# Mutating an antibody Fv against a DUF721 domain-containing protein

The surface covered by the starting antibody was largely helical, with hydrophobic side chains bordered by polar and charged ones. It belongs to a DUF721 domain-containing protein from Aureispira.

Target sequence: MGFDIERENKKLRYRRTNDAPVGSVILRMLKAYGIEDKYFEARAKQLWHETMGPTISGYTQNIYVKNRKLYITISSASLRQEISYSKEKIRTFINEGIGQDFIKAVMIW

Starting Fv: VH: EVQLVESGGGLVKPGGSLKLSCAASGFTFDNYLMSWVRQSPEKRLEWVAEVNSFISAKYYPDTLTGRFTISRDNAKNTLYLEMTSLRSEDTAMYYCASTRKSSEYWGQGTLVTVSA VL: DIVMTQSPSSLAVSVGEKVTMSCRSSQSLLNVDINKYGVAWFQQKPGQSPKMLIYWASTRASGVPDRFTGSGSGTDFTLTISSVQAEDLAVYYCKQFFRPSTFGGGTKLEIK

This is the structural model for those sequences.
Amino acid sequence: MGFDIERENKKLRYRRTNDAPVGSVILRMLKAYGIEDKYFEARAKQLWHETMGPTISGYTQNIYVKNRKLYITISSASLRQEISYSKEKIRTFINEGIGQDFIKAVMIW
Amino acid sequence: EVQLVESGGGLVKPGGSLKLSCAASGFTFDNYLMSWVRQSPEKRLEWVAEVNSFISAKYYPDTLTGRFTISRDNAKNTLYLEMTSLRSEDTAMYYCASTRKSSEYWGQGTLVTVSA
Amino acid sequence: DIVMTQSPSSLAVSVGEKVTMSCRSSQSLLNVDINKYGVAWFQQKPGQSPKMLIYWASTRASGVPDRFTGSGSGTDFTLTISSVQAEDLAVYYCKQFFRPSTFGGGTKLEIK
């Protein structure tokens, strides 16, 4: 109700700018208010663009999380094919960066 | 001291093939995005190929797809560019580059000349 | 393809002067996920390979002097050298790193 996810996201990102884990109190609040997907979506976007380099970042059209699945839309057909061989590696990398095993699958479109 | 040393350039006839190498030292090769960039005689710069450090994804401009293949051998700290069906417009200085966050290193280049 | 247009094609200045050069893209270079622009600036001194100065439009690469500043938004980007030094004689290229990545034609900086 008075919970401001954007402000809470800024606090967490500001205090833990890289792969620092989310505190258990904040995680329980995110779950209780049903905003866990949006929080981890923002973390995944940051990790993706910081790690994959400018070219992959530029071809990335959309990143979103739904039902603990990470969806990544890639505009280059050849790059999309190359990335799709590494879905499990991407899942592991993102989960390590957010500090927990939240993402259960990666979908490359 | 970081070094990237390209080799394998030379004179080749149209339709021919070359394989370029880039030997890297002075940094943790596995952690860097590796790419090839070429510079034409007219001094135009064109990105040619890239291979991601983490997921080993390879990417090319549409105009070069199917003719050029980038690969990396992390055990040998070496980047490769295999070029086939070469054309006169492929004549250029070919640079190897490595990138991680705020750091980017370039080699001195190897010249490829495609001429009848 | 996204066209990158640089201006001027060349200029000459004295040591200590401020220099600006521009780069325009044929479409917006905004990455909405991170609210940054996909533009880099490169310096190529005579007889040398290019060196990255600026990336994400305004972030200096490691080891780049403070006199180099990148700025701009949307489709219009600027490289500024606040007090030109003799060693800044080079061609400066902008590059967009969207798909496919493309470079501008360059701006040649000469020292009077």

Numbering runs sequentially along each chain, without an antibody numbering scheme. At the start, heavy-chain CDR-H2 covered target M52, I83, I90 and F93, while the light chain met target K45, H49 and P54. All structures and binding changes here came from a prediction model's assessment of each interface, and none was measured.

## Design 1: heavy-chain A57Y / light-chain N31L

Heavy-chain A57 rested against target E82, and light-chain N31 hydrogen-bonded to target H49. With both mutations in the binder, predicted affinity fell. The model could not place the variant reliably, leaving crowding by tyrosine and the loss of a polar partner as possible causes.

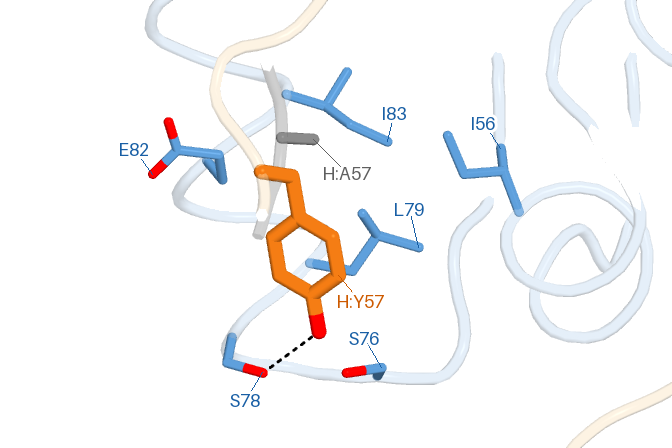
Heavy-chain A57Y near target L79, E82 and I83, with the old side chain gray, the new one orange and target residues blue. Throughout, dashed lines are the polar contacts of just the one model drawn; the text goes by what most predictions agree on, which may be fewer bonds.

## Design 2: light-chain I34A/S101R

Light-chain I34 lay against target H49, while S101 had no lasting contact. Incorporating the pair sharply reduced predicted affinity. No dependable structure emerged. Alanine may have uncovered H49, or arginine may have lacked room.

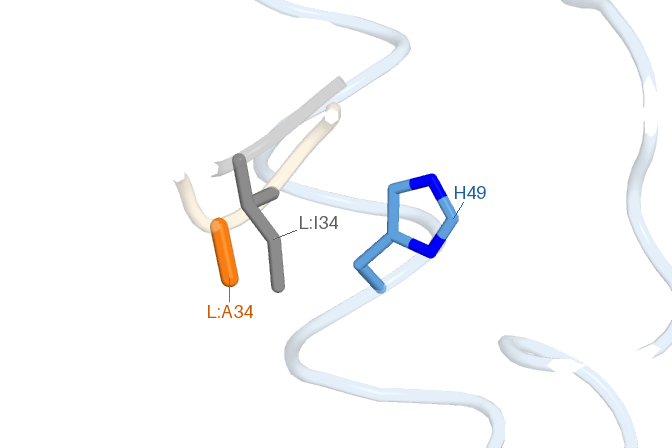
Light-chain I34A beside target H49, with the variant laid onto the earlier pose.

## Design 3: light-chain R99L

Light-chain R99 only grazed target G58. The leucine variant was predicted to be indistinguishable from the running best. L99 met target Y59, a suitable aromatic partner, but heavy-chain Y59 lost target L79, so gains and losses may have cancelled. The starting design stayed.

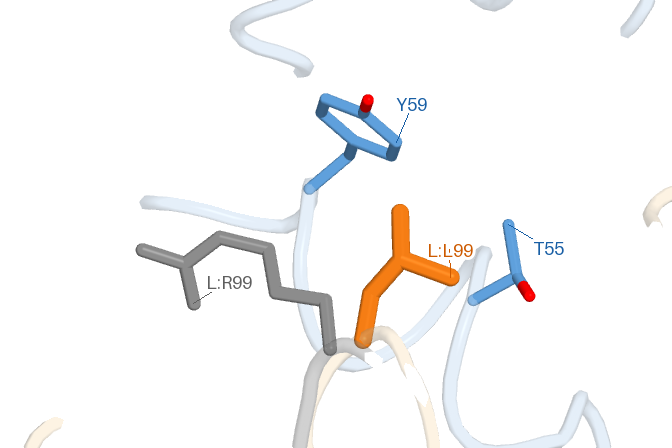
Light-chain R99L with target T55 and Y59, the old binder laid onto the new pose.

## Design 4: heavy-chain E50I / light-chain R99W

Heavy-chain E50 hydrogen-bonded to target T55, and light-chain R99 brushed target G58. The model suggested that these mutations severely hindered recognition, and it left the binding mode uncertain. Isoleucine's side chain cannot hydrogen-bond and tryptophan is bulky, but neither could be singled out.

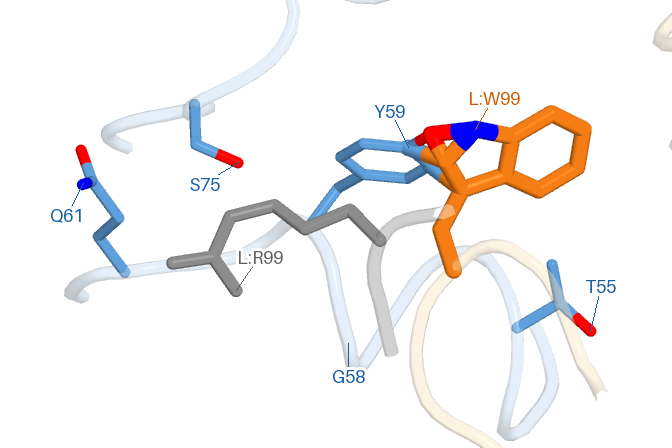
Light-chain R99W near target T55, G58, Y59 and Q61.

## Design 5: heavy-chain F54I

Heavy-chain F54 sat against target M52 and F93, and its backbone hydrogen-bonded to target K89. When isoleucine replaced it, predicted affinity rose, making this the running best. I54 kept both hydrophobic partners but lost the hydrogen bond. The contacts alone did not explain the gain, though a compact, branched side chain may have fitted the patch better.

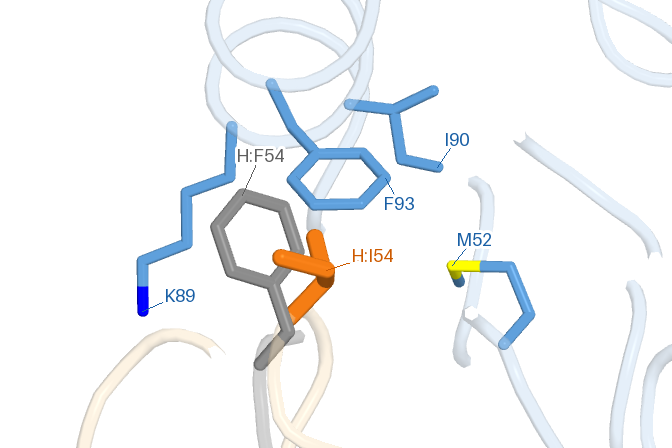
Heavy-chain F54I among target M52, K89, I90 and F93.

## Design 6: heavy-chain I54L / light-chain N35K/R99L

Heavy-chain I54 touched target M52 and F93, light-chain N35 had no regular partner, and light-chain R99 now lay against target G58. Incorporating all three mutations greatly reduced predicted affinity.

L54 kept its partners and added target K89, K35 found none, and L99 reached target T55 and Y59. The binder moved, breaking heavy-chain contacts with target G53, P54 and T55, which may have outweighed the additions.

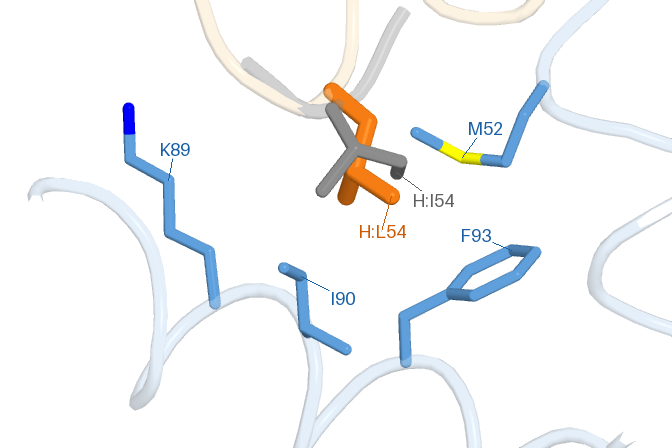
Heavy-chain I54L among target M52, K89, I90 and F93.

## Design 7: heavy-chain L33V / light-chain F97S

Heavy-chain L33 covered target G53, and light-chain F97 covered target P54. This variant was expected to bind about as tightly as the running best and was not kept. V33 touched both M52 and G53 of the target, while S97 nearly lost P54. One change may have offset the other.

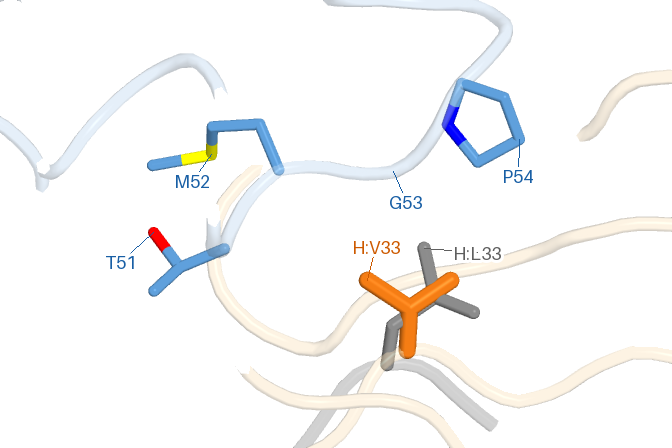
Heavy-chain L33V beside target T51, M52, G53 and P54.

## Design 8: light-chain R99L

Light-chain R99, lying against target G58, was now mutated alone in the F54I background. The model suggested that leucine hindered recognition here.

L99 contacted target T55 and Y59 and made a backbone hydrogen bond to Y59. However, the binder repositioned, and the heavy chain lost contacts with target G53, P54 and S86. A mutation that had been neutral in design 3 thus appeared to depend on its background.

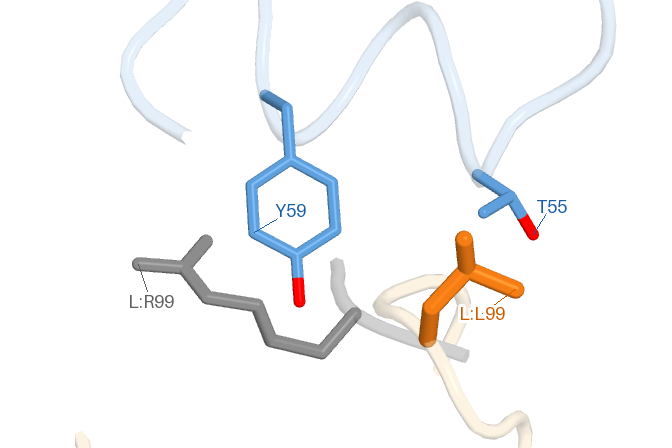
Light-chain R99L with target T55 and Y59, the old binder laid onto the new pose.

## Design 9: heavy-chain L33P / light-chain F97Y/R99L

Heavy-chain L33, light-chain F97 and light-chain R99 touched target G53, P54 and G58, respectively. With all three replaced, predicted affinity rose, and this became the running best.

P33 met target M52, and Y97 kept target P54 while adding a backbone hydrogen bond to T55. L99 made the same contacts as in design 8. The binder moved again, but now heavy-chain N31, Y32 and T99 gained target F93, T51 and P54, respectively. Since R99L alone had been unfavorable, proline, tyrosine or both probably helped the Fv settle into its new position.

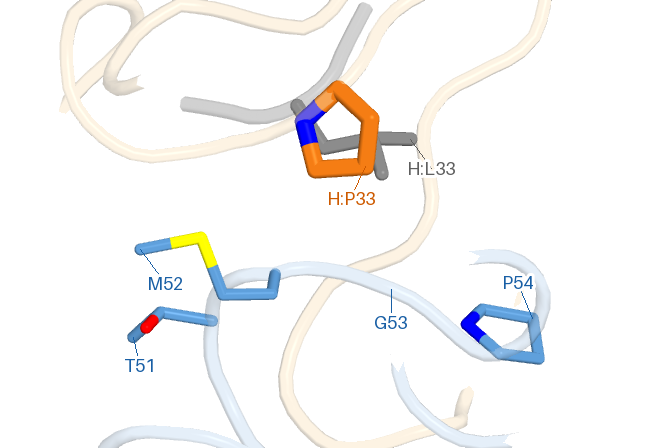
Heavy-chain L33P beside target T51, M52, G53 and P54.

## Design 10: heavy-chain Y32H/E50Q

Heavy-chain Y32 leaned on target T51, and heavy-chain E50 hydrogen-bonded to target T55. Incorporating the pair cut predicted affinity steeply. Q50 preserved the hydrogen bond, but H32 lost T51, and neighboring N31 lost target F93. A loosened CDR-H1 was one plausible cause, and the removal of E50's charge was another.

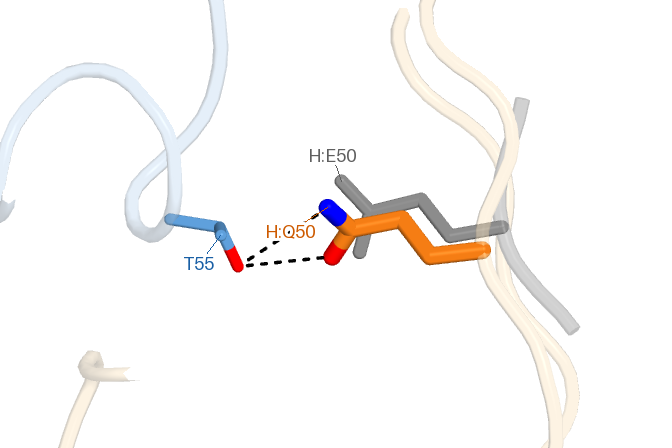
Heavy-chain E50Q beside target T55.

## Design 11: heavy-chain Y32F/I54T/Y59K

Heavy-chain Y32 touched target T51, I54 nestled among target M52, K89, I90 and F93, and heavy-chain Y59 covered target L79. The variant was predicted to be far looser than the running best. Its placement was unreliable, but polar threonine and charged lysine may have suited their hydrophobic neighbors poorly. The missing tyrosine hydroxyl at 32 could also have mattered.

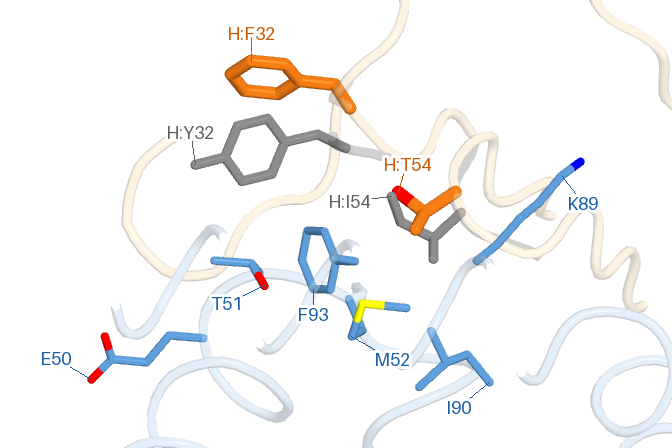
Heavy-chain I54T/Y32F with target T51, M52, I90 and F93.

## Design 12: heavy-chain S102Y / light-chain D33E

Heavy-chain S102 skimmed target H49 and E50. Light-chain D33 formed a salt bridge with target K45, hydrogen-bonded to H49, and touched T60, Q61 and N62. The model suggested that the mutations enhanced recognition, and both were carried forward.

Y102 lay against target H49 and E50, while E33 kept the polar interactions and added close contact with K45. Both larger side chains probably filled available space, though their contributions were not separated. The gain came despite heavy-chain E50 losing its hydrogen bond to target T55.

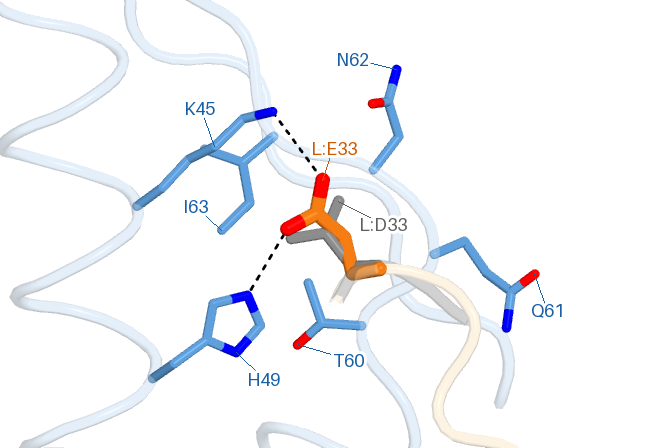
Light-chain D33E with target K45, H49 and T60 to I63.

## Design 13: heavy-chain S56N

Heavy-chain S56 made only glancing contact with target S86 and K89. When asparagine went in, predicted affinity held, and the running best stayed. N56 found no consistent partner, as might be expected at the interface's rim.

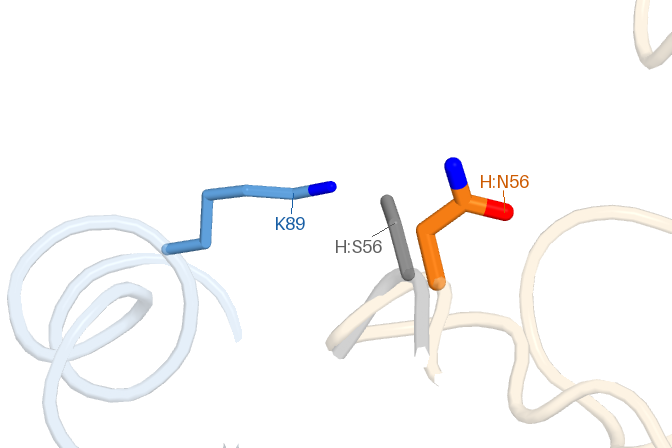
Heavy-chain S56N near target K89.

## Design 14: light-chain N31A

Light-chain N31 now hydrogen-bonded to target S57, including its backbone. Incorporating alanine did not appreciably alter predicted affinity, and it was not kept. A31 touched target G58, and light-chain E33 gained a backbone hydrogen bond with target T60. The bonds to S57 therefore seemed replaceable.

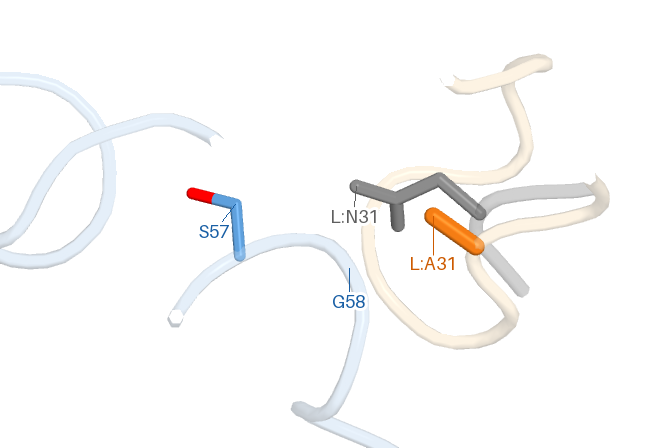
Light-chain N31A beside target S57 and G58.

## Design 15: heavy-chain Y102T / light-chain Y97H

Heavy-chain Y102 covered target H49 and E50. Light-chain Y97 rested on target P54, with a backbone hydrogen bond to T55. This variant was expected to be much looser than the running best.

T102 lost both partners, and heavy-chain contacts with target T51, M52 and I90 also dropped away. H97 retained its contacts, which made position 102 the more visible suspect, although histidine could have contributed.

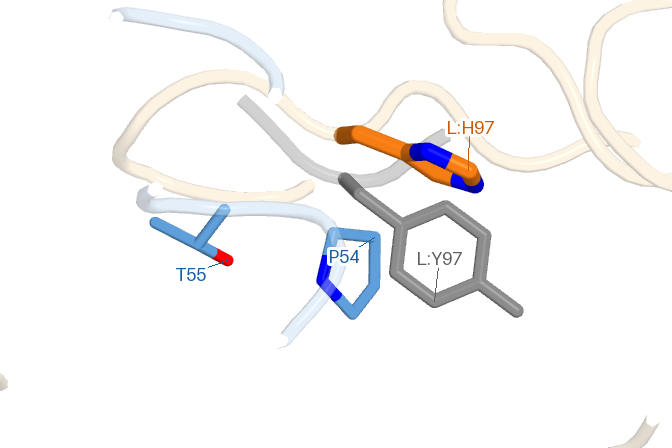
Light-chain Y97H beside target P54 and T55.

## Design 16: heavy-chain R100V / light-chain V32E

Heavy-chain R100 scarcely reached target E50, and light-chain V32 touched target Q61. The model suggested that the pair improved recognition, giving a new running best.

V100 had no persistent contact. E32 hydrogen-bonded to Q61, whose amide suits a carboxylate, and neighboring E33 paired its backbone with target T60. A firmer hold around this target strand was a plausible reason, though R100V may have helped indirectly.

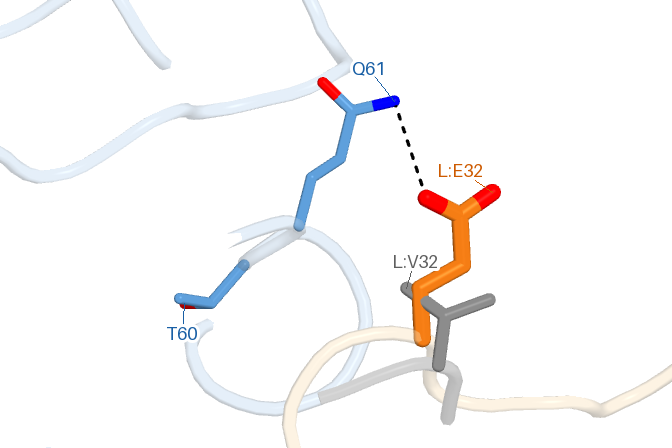
Light-chain V32E beside target T60 and Q61.

## Design 17: heavy-chain S53D / light-chain G38V/S101H

Heavy-chain S53 and light-chain G38 and S101 all lacked stable target contacts. With the three mutations in place, predicted affinity held, and none was kept.

D53 made a backbone hydrogen bond to target K89, V38 touched target P54 and G58, and H101 hydrogen-bonded to target T55. Losses elsewhere, including the hydrogen bond from light-chain E32 to target Q61, may have cancelled these additions.

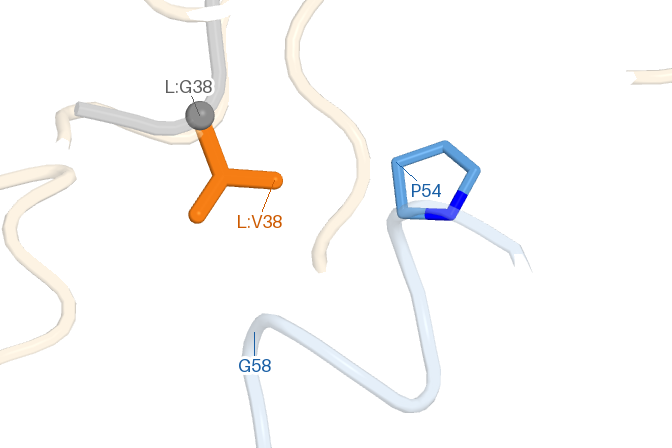
Light-chain G38V beside target P54 and G58.

## Design 18: light-chain Y97Q

Light-chain Y97 still rested on target P54 and hydrogen-bonded through its backbone to T55. Incorporating glutamine alone greatly reduced predicted affinity.

Q97 still touched P54, but the T55 bond disappeared, as did light-chain E32's bond to target Q61. Tyrosine's broad ring probably supported the pose adopted in design 9. Serine had been tolerated in design 7, but that was before the move and alongside another mutation.

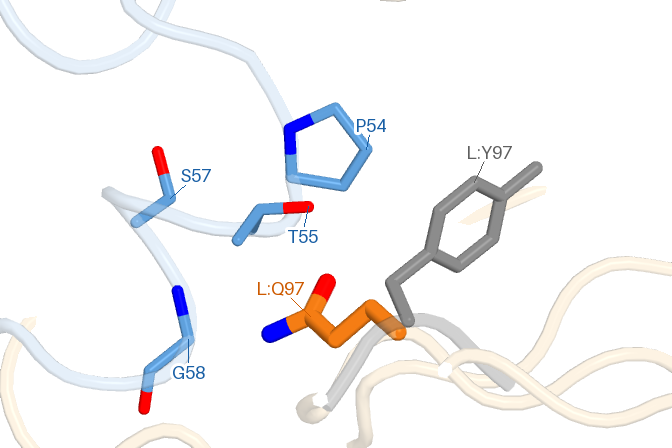
Light-chain Y97Q with target P54, T55, S57 and G58.

## What the predictions favor against this target

Design 16 was the best overall, with a confidently modelled interface and much stronger predicted binding than the start. It carried heavy-chain L33P/F54I/R100V/S102Y and light-chain V32E/D33E/F97Y/R99L.

Final Fv: VH: EVQLVESGGGLVKPGGSLKLSCAASGFTFDNYPMSWVRQSPEKRLEWVAEVNSIISAKYYPDTLTGRFTISRDNAKNTLYLEMTSLRSEDTAMYYCASTVKYSEYWGQGTLVTVSA VL: DIVMTQSPSSLAVSVGEKVTMSCRSSQSLLNEEINKYGVAWFQQKPGQSPKMLIYWASTRASGVPDRFTGSGSGTDFTLTISSVQAEDLAVYYCKQYFLPSTFGGGTKLEIK

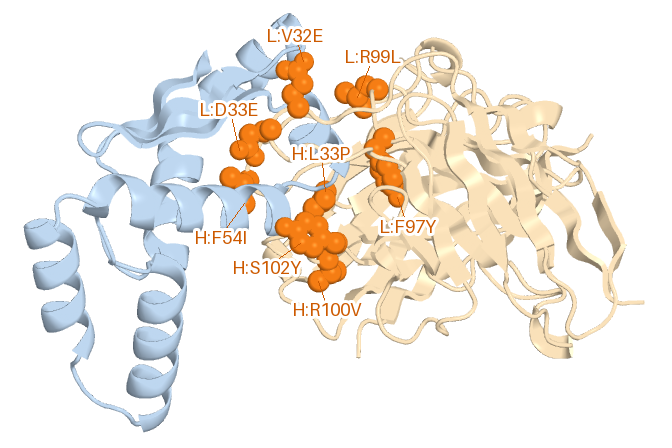
The final complex, with the target pale blue, the binder pale orange and side chains that differ from the start as orange spheres.

The predictions favored hydrophobic cover for target M52, I83, I90 and F93, supplied by isoleucines at heavy-chain 54 and 55, with heavy-chain P33 beside M52. They favored tyrosine at light-chain 97 against target P54 and at heavy-chain 102 against target H49 and E50. Along target K45, H49 and Q61, they favored glutamates at light-chain 32 and 33. Leucine at light-chain 99 suited target Y59, but featured in a gain only alongside heavy-chain L33P and light-chain F97Y. Of the retained mutations, only F54I improved the prediction when tried alone.

The clearest change to avoid was glutamine at light-chain 97. Designs that replaced heavy-chain Y32, E50, I54, Y59 or Y102, or light-chain I34, also fared badly, although always with other mutations present. Overall, the predictions favored new contacts that left both chains well seated on the target.